# Swapping side chains on a minibinder against a bacterial four-helix bundle

The binder covered a mostly helical face of its target, a bacterial four-helix bundle protein. Aromatic and aliphatic side chains made up the middle of this surface, with arginines, lysines and a few acidic residues around the rim. All structures and binding effects described here came from computation, and none is an experimental observation.

Target sequence: MAKSETIPVQIDAEKLCKHTLIITNNLNNFPKKYRFTLVDRILRITFDIHDDICNANNSYDMAQRVFYIENAIASCRKLKFYVRMCNEVLKPKCSISYWDELISGIEKQLLNWRVSTKKLL

Starting binder: MSRRDDDDDDDDDDDRELNRAMIRWLERQLRELEAGTATDFSGVSRLTPATAASLAREARALIEALR

Predicted structure:
Amino acid sequence: MAKSETIPVQIDAEKLCKHTLIITNNLNNFPKKYRFTLVDRILRITFDIHDDICNANNSYDMAQRVFYIENAIASCRKLKFYVRMCNEVLKPKCSISYWDELISGIEKQLLNWRVSTKKLL
Amino acid sequence: MSRRDDDDDDDDDDDRELNRAMIRWLERQLRELEAGTATDFSGVSRLTPATAASLAREARALIEALR
């Protein structure tokens, strides 16, 4: 079977990856030790969101698709947790509200997708 | 003289201060997560137990990494 068509939440996840790379470059002015404990975790979580969305989109088994959607939702929540910490502790100059809005928009789409996918089980 | 090659003494002090601030923030979050009173970023809805447990695990792992 050919690959599934790209869907809007996948496009949004790509946007999140690009934006998170931009944000974490601004954090590169922080001490070296801090980068490897925080920035690396943020980027891994962000790429996991994108990868899980892609895997869900390519799954033909609806139970498998739900598994990936739920992993992506959990990763969105983890990333928002890190964004909140950055805002309160690091006080970065970037727009935290826009970063949070991107993540929350993806999470909302994933929650809706999970509902529709579970109806097909 | 035992000078470091990369001359980053000020960075070490800043690193420790920032790590302590992050650890203090994470410990506050853990108290709420473990008590079942943590809310989403907007403060509107309580987190589900599964989400709270996942974030508590993440917070504990990050504290250990920052020590």
């Amino acid at each position: 079977m050919a690959k599934s068509e790209t869907i809007p939440v996948q496009i949004d996840a790509e946007k999140l990856c690009k934006h998170t790379l931009i944000i974490t470059n601004n954090l590169n002015n922080f001490p070296k030790k801090y980068r490897f404990t925080l920035v690396d975790r943020i980027l891994r979580i962000t790429f996991d969101i994108h990868d899980d969305i892609c895997n869900a989109n390519n799954s033909y088994d609806m139970a498998q698709r739900v598994f990936y959607i739920e992993n992506a939702i959990a990763s969105c929540r983890k990333l928002k947790f890190y964004v909140r910490m950055c805002n309160e502790v690091l006080k970065p100059k970037c727009s935290i509200s826009y970063w949070d809005e991107l993540i929350s928009g993806i999470e909302k789409q994933l929650l809706n997708w999970r509902v529709s996918t579970k109806k097909l089980l | 003289m035992s000078r470091r090659d990369d001359d980053d003494d000020d960075d070490d002090d800043d690193d420790r201060e920032l790590n302590r601030a992050m650890i203090r923030w994470l410990e506050r979050q853990l108290r709420e997560l473990e008590a079942g009173t943590a809310t989403d970023f907007s403060g509107v809805s309580r987190l589900t137990p599964a989400t709270a447990a996942s974030l508590a695990r993440e917070a504990r792992a990050l504290i250990e990494a920052l020590r």

The 67-residue binder laid two helices, joined by a loop, over target F81, Y82 and M85. Each mutant was built from and compared with the reference, the best design up to that point, beginning with the starting binder.

## D15W

Binder D15, in the first helix, rested against target K33. With tryptophan there, the mutant was predicted to bind about as well as the reference, which was retained. The indole reached target Y34 as well as K33, but this peripheral contact apparently added little.

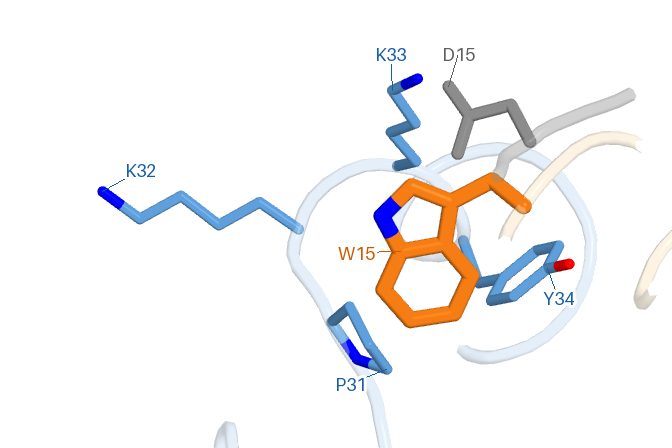
D15W beside target K33 and Y34, with the old side chain gray, the new one orange and target residues blue. In every panel, a dashed line is a polar contact in that particular model; the discussion ignores those that don't recur across predictions.

## D15S+L18V+W25Y+A59V

Binder D15 met target K33, L18 met target Y34 and L90, and A59 faced target F81. Binder W25 spanned target F81, R84, M85 and V89 and hydrogen-bonded to E88. Together the swaps were predicted to weaken binding greatly, and no reliable complex emerged. Losing the broad indole was a plausible cause, though not an isolated one.

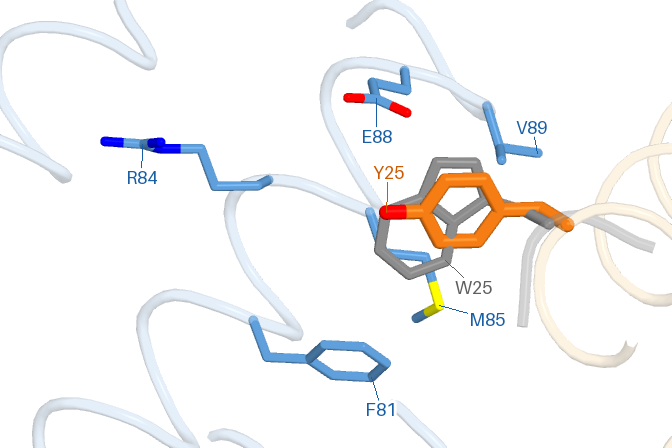
W25Y among target F81, R84, M85, E88 and V89.

## L55F

In the second helix, binder L55 lay against target K78 and F81. The phenylalanine mutant was predicted to bind far worse. Its ring kept target F81 but exchanged K78 for R77, suggesting that a rigid aromatic could not settle where the leucine had.

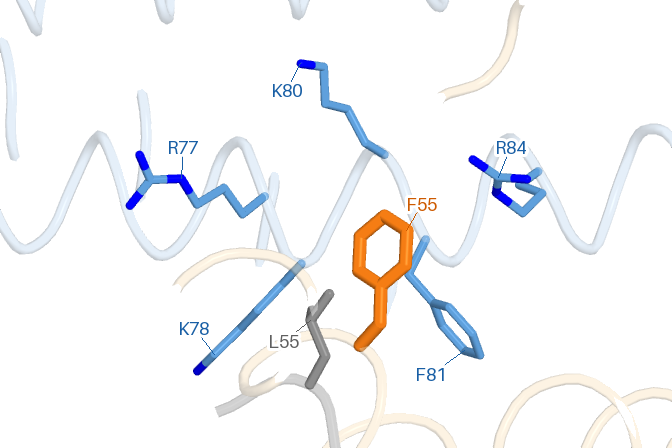
L55F with target R77, K78 and F81.

## Q29L+T51R+A59M+A65D

Binder Q29 and A59 both touched target F81, T51 hydrogen-bonded to target R77, and A65 grazed target T37 and R41. This combination was predicted to bind much worse and could not be placed with confidence. An arginine facing target R77 may have been repelled, or the methionine may have crowded target F81.

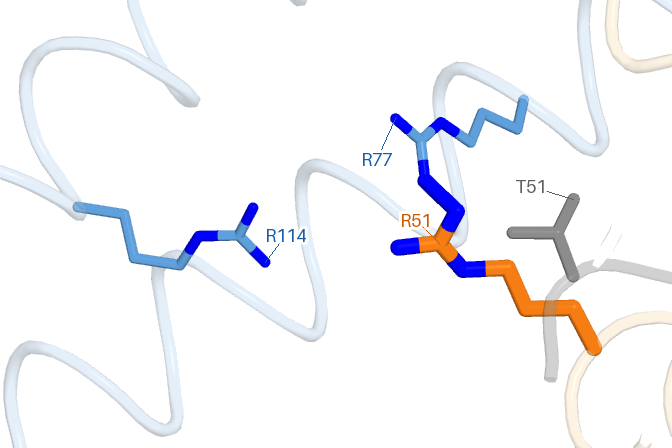
T51R near target R77 and R114.

## A65V

Near the binder's C terminus, A65 only brushed target T37 and R41. Valine left predicted binding essentially unchanged and was not adopted. It made firmer contact with target T37, probably too far out on the rim to matter.

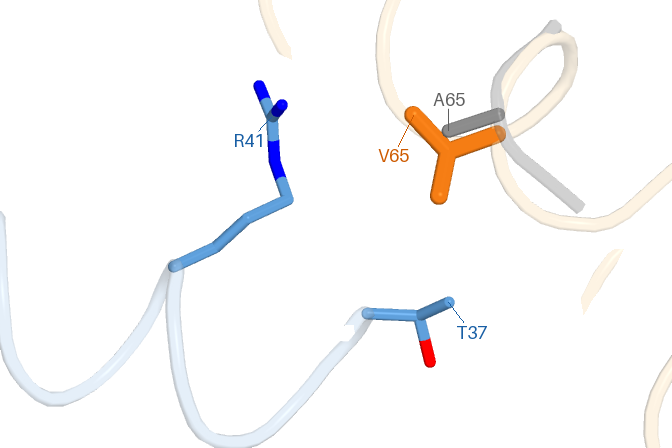
A65V next to target T37 and R41.

## D8S+L55M+E58I+L66M

Binder L55 sat on target K78 and F81, and E58 hydrogen-bonded to target Y82. Binder L66 skimmed target T37, while D8 had no lasting partner. The swaps were predicted to weaken binding severely, leaving the binder's position uncertain. Isoleucine cannot accept a hydrogen bond from tyrosine, which may have been part of the cost.

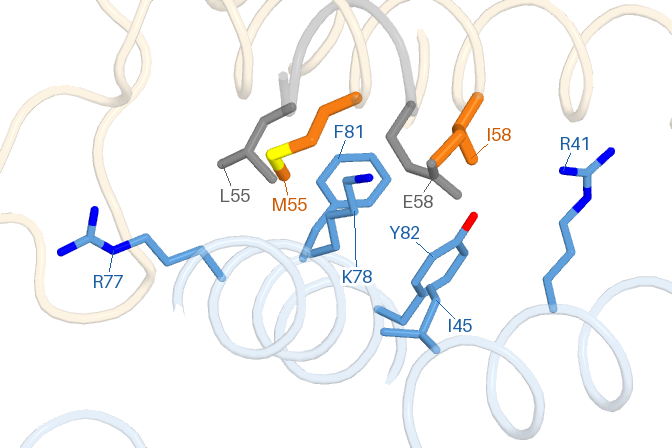
E58I and L55M facing target R41, K78, F81 and Y82.

## T51E

Early in the second helix, binder T51 leaned on target R77 and hydrogen-bonded to it. Glutamate was predicted to weaken binding, even though it formed a salt bridge with that arginine. An exposed ion pair may not have repaid the cost of shedding water and giving up the compact threonine's fit.

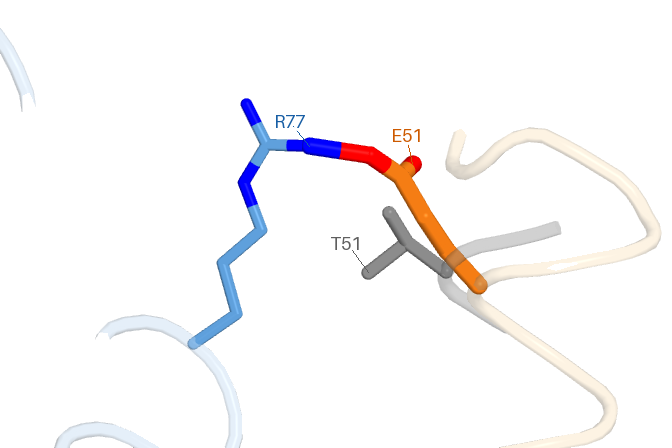
T51E opposite target R77.

## Q29N+E58A+A59S+L66R

Binder Q29 and A59 bordered target F81, E58 engaged target Y82, and L66 lay just within reach of target T37. The mutant was predicted to bind far worse, with no dependable docking. Removing the glutamate and putting a hydroxyl beside target F81 were both suspects, but their effects could not be separated.

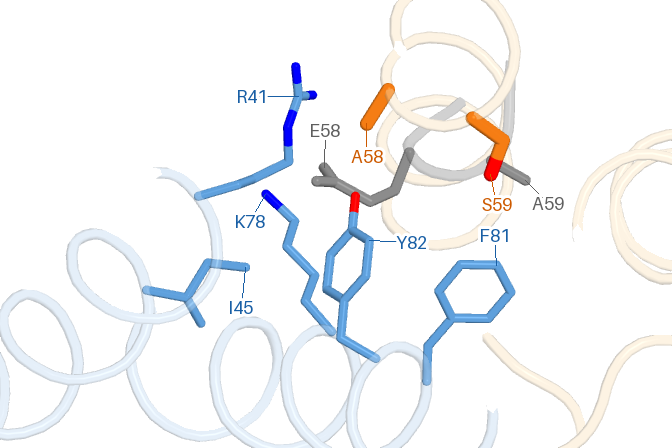
E58A and A59S with target R41, F81 and Y82.

## L26M

Binder L26 contacted target F81 and M85 from the first helix. Methionine made no appreciable difference to predicted binding, so the reference stood. It kept both partners, as might be expected of a similar hydrophobic side chain, and elsewhere binder D15 gained a salt bridge to target K33.

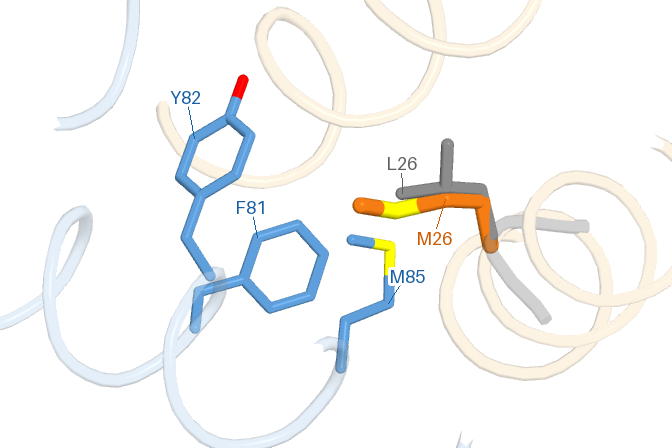
L26M alongside target F81, Y82 and M85.

## D8L+D15Y+L18F+A21S

Along the binder's first helix, D8 was clear of the target, D15 touched target K33, L18 touched target Y34 and L90, and A21 grazed target V89. These swaps were predicted to weaken binding. Binder Y15 now lay on target P31 and Y34, and F18 added target F30, but binder M22 lost target Y34. The new rings may have displaced existing packing.

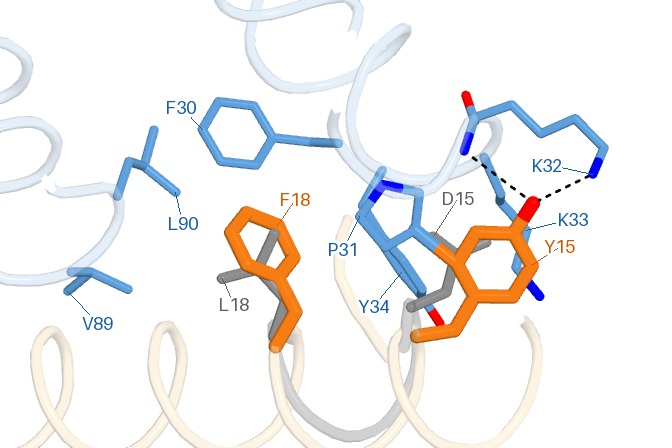
L18F and D15Y near target F30, P31, Y34 and L90.

## T51D

This swap again replaced the binder threonine that hydrogen-bonded to target R77. The aspartate mutant was predicted to bind worse. Like glutamate, it made a salt bridge to the arginine, so the trouble seemed to lie with a carboxylate here, whatever its reach.

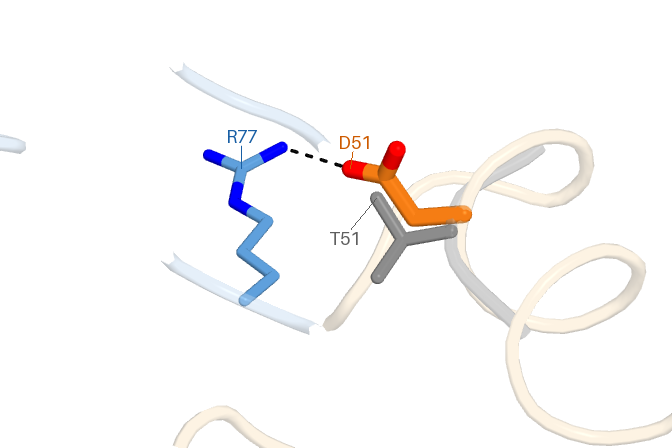
T51D opposite target R77.

## L18I+M22Q+W25M+E58L

Between them, binder L18, M22 and W25 covered target Y34, F81, M85, V89 and L90, while binder E58 held target Y82. The mutant was predicted to bind much worse, and its placement was unreliable. A polar amide in the hydrophobic strip, the missing indole and the missing carboxylate could each have contributed.

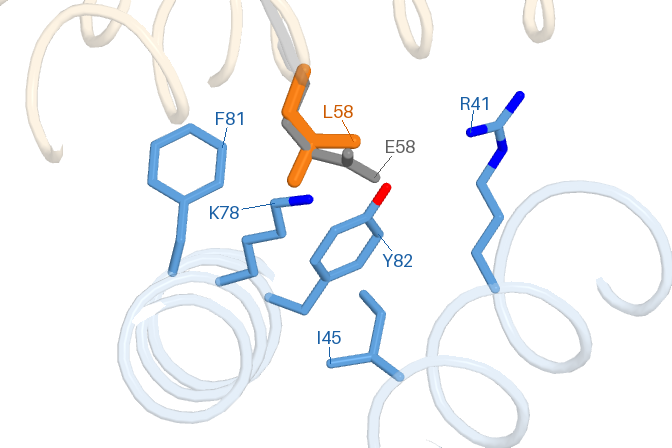
E58L, with the mutant laid onto the earlier design's pose, near target R41, K78 and Y82.

## D8E+L18S+L26M+L62I

Binder L18 lay on target Y34 and L90, L26 on target F81 and M85, and L62 on target Y82 and M85; D8 was free. The set was predicted to weaken binding sharply and gave no trustworthy complex. Since L26M alone had been neutral, the small polar serine and the β-branched isoleucine were the likelier causes.

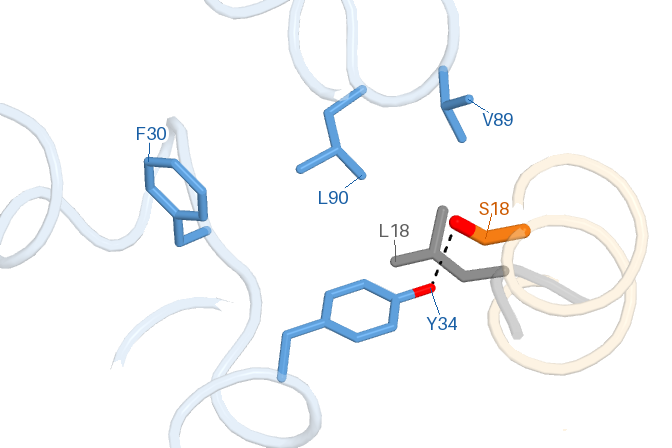
L18S among target F30, Y34, V89 and L90.

## L47Y

Binder L47, in the loop, made no consistent contact with the target. The tyrosine mutant was predicted to bind better and became the reference. Y47 only brushed target R84, and binder D15 gained a salt bridge to target K33. That bridge had also appeared with the neutral L26M, so the contacts did not fully explain the gain.

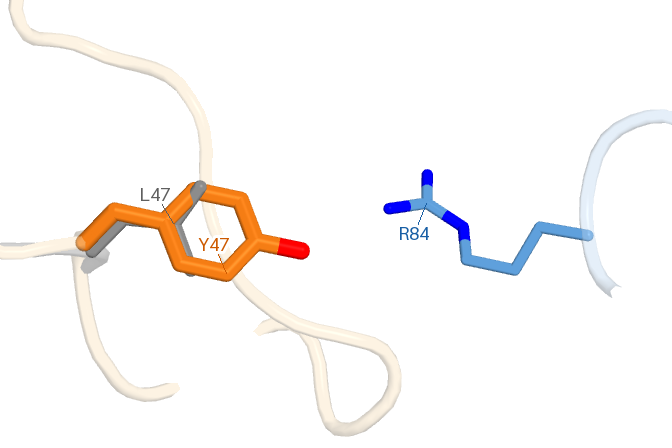
L47Y near target R84.

## W25V+Y47V+S54Y+A59I

Binder W25 spread across the target helix from F81 to V89, and binder A59 faced target F81. Binder Y47 and S54 lightly touched target R84 and K78, respectively. This mutant was predicted to bind far worse, without a well-defined orientation. Valine offers neither the area nor the hydrogen bond of an indole, a likely liability among several.

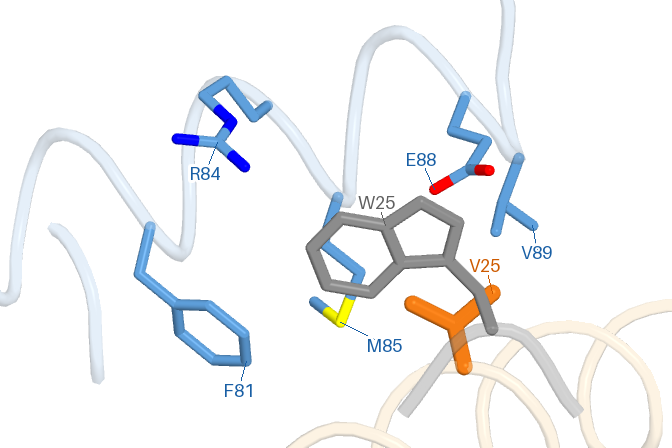
W25V with target F81, R84, M85, E88 and V89.

## D8E

Binder D8 belonged to the acidic N-terminal stretch and had no stable target partner. Predicted binding was about the same with glutamate, and the swap was not kept. The longer side chain found no partner either.

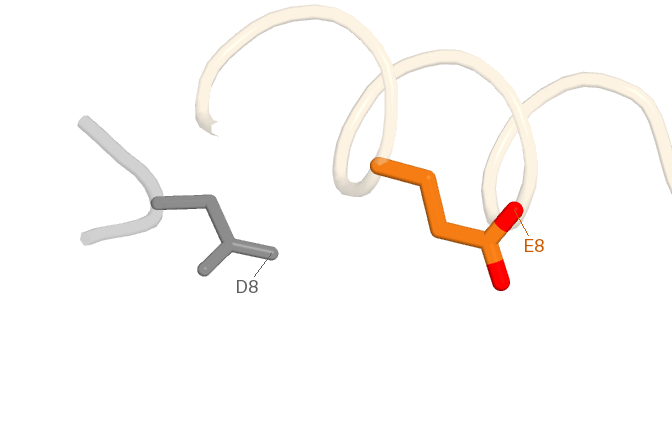
D8E, with the old binder laid onto the new pose and no target residue close enough to draw.

## D6G+L26A+F41P+S42D

Binder L26 touched target F81 and M85, and loop residue F41 by now only grazed target D100. Binder D6 and S42 had no regular contacts. The combination was predicted to strengthen binding, and all four swaps joined L47Y in the reference.

Binder P41 settled against target R84, whereas A26 lost contact and D42 sat near the like-charged target D100. Binder L18 and M22 gained target P31, and E58 gained target K78. Binder L18 and N19 let go of target Y34, and the D15 salt bridge disappeared. A stiffer loop and a smaller residue at 26 may have let the binder reseat, but no single swap could be credited.

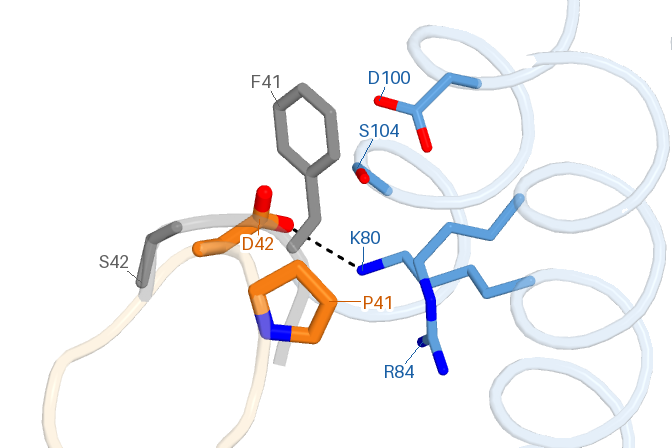
F41P and S42D near target R84 and D100.

## Q29F

In this reference, binder Q29 lay against target F81 and hydrogen-bonded to target R84. Phenylalanine was predicted to weaken binding. The ring kept target F81 but lost the hydrogen bond, and binder M22 left target P31. New hydrogen bonds, from binder N19 to target Y34 and from the binder T39 backbone to target R84, apparently did not make up for the amide.

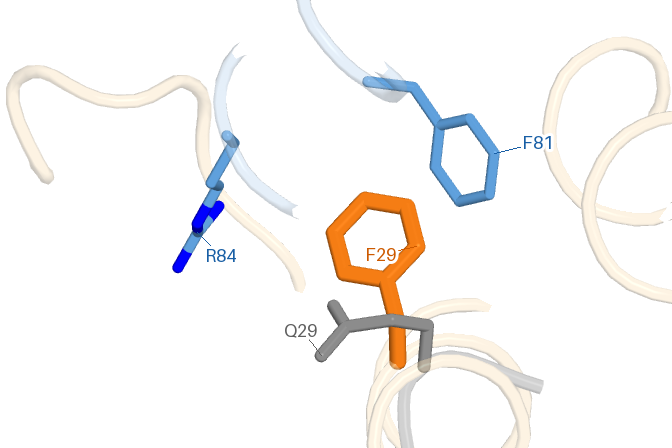
Q29F beside target F81 and R84.

## D15Y+Q29Y+T51D+A65V

Binder D15 touched target P31 and hydrogen-bonded to the backbone of target K32. Binder Q29 and T51 hydrogen-bonded to target R84 and R77, respectively, and A65 skimmed target Y34. The mutant was predicted to bind far worse.

Binder Y15 spread over target P31, K33 and Y34, while binder Y29 kept target F81, D51 paired with target R77, and V65 reached target T37. However, the replaced residues' hydrogen bonds were gone, and binder L18 and M22 left target P31. Added packing seemed a poor exchange for those interactions.

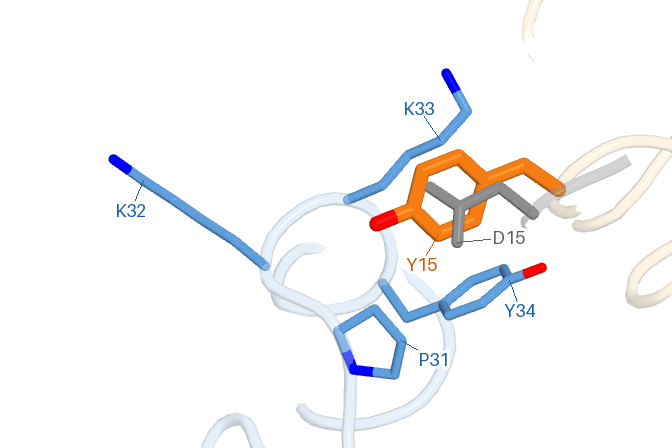
D15Y with target P31, K32, K33 and Y34.

## The final design: D6G+L26A+F41P+S42D+L47Y

The best design carried these five swaps. It was predicted to bind far better than the starting binder, with a confidently modelled interface.

Final binder: MSRRDGDDDDDDDDDRELNRAMIRWAERQLRELEAGTATDPDGVSRYTPATAASLAREARALIEALR

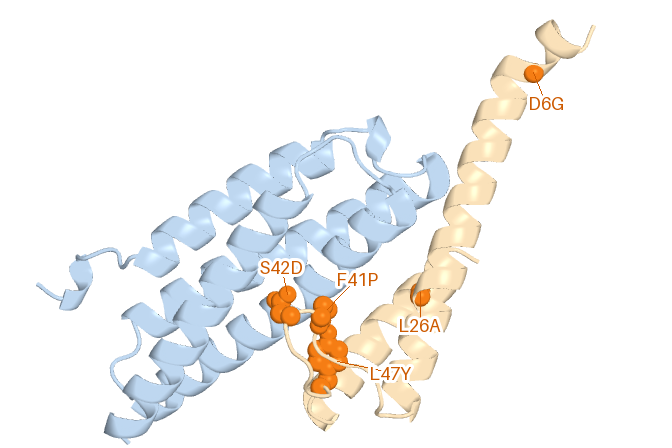
The whole final complex, with the target pale blue, the binder pale orange and side chains that differ from the start as orange spheres.

## What this target wants from a binder

The predictions favored a hydrophobic strip on the binder's first helix: L18 and M22 over target P31 and V89, and W25 across target F81 and M85 with its hydrogen bond to target E88. On the second helix they favored leucine at 55 against target K78, small A59 against target F81, and L62 against target Y82. Of these positions, only 55 was tested alone.

Around that core, they favored specific polar partners: binder T51 for target R77, Q29 for target R84 and, on evidence from combined swaps only, E58 for target R41 and Y82. In the loop they preferred tyrosine at 47, and proline at 41 within a set that included alanine at 26.

Single swaps at binder positions 8, 15 and 65 made little predicted difference. The predictions argued against carboxylates at 51, aromatic rings at 29 or 55, and combinations that shrank W25 or removed E58. On this surface, an extra contact or salt bridge did not by itself mean stronger predicted binding.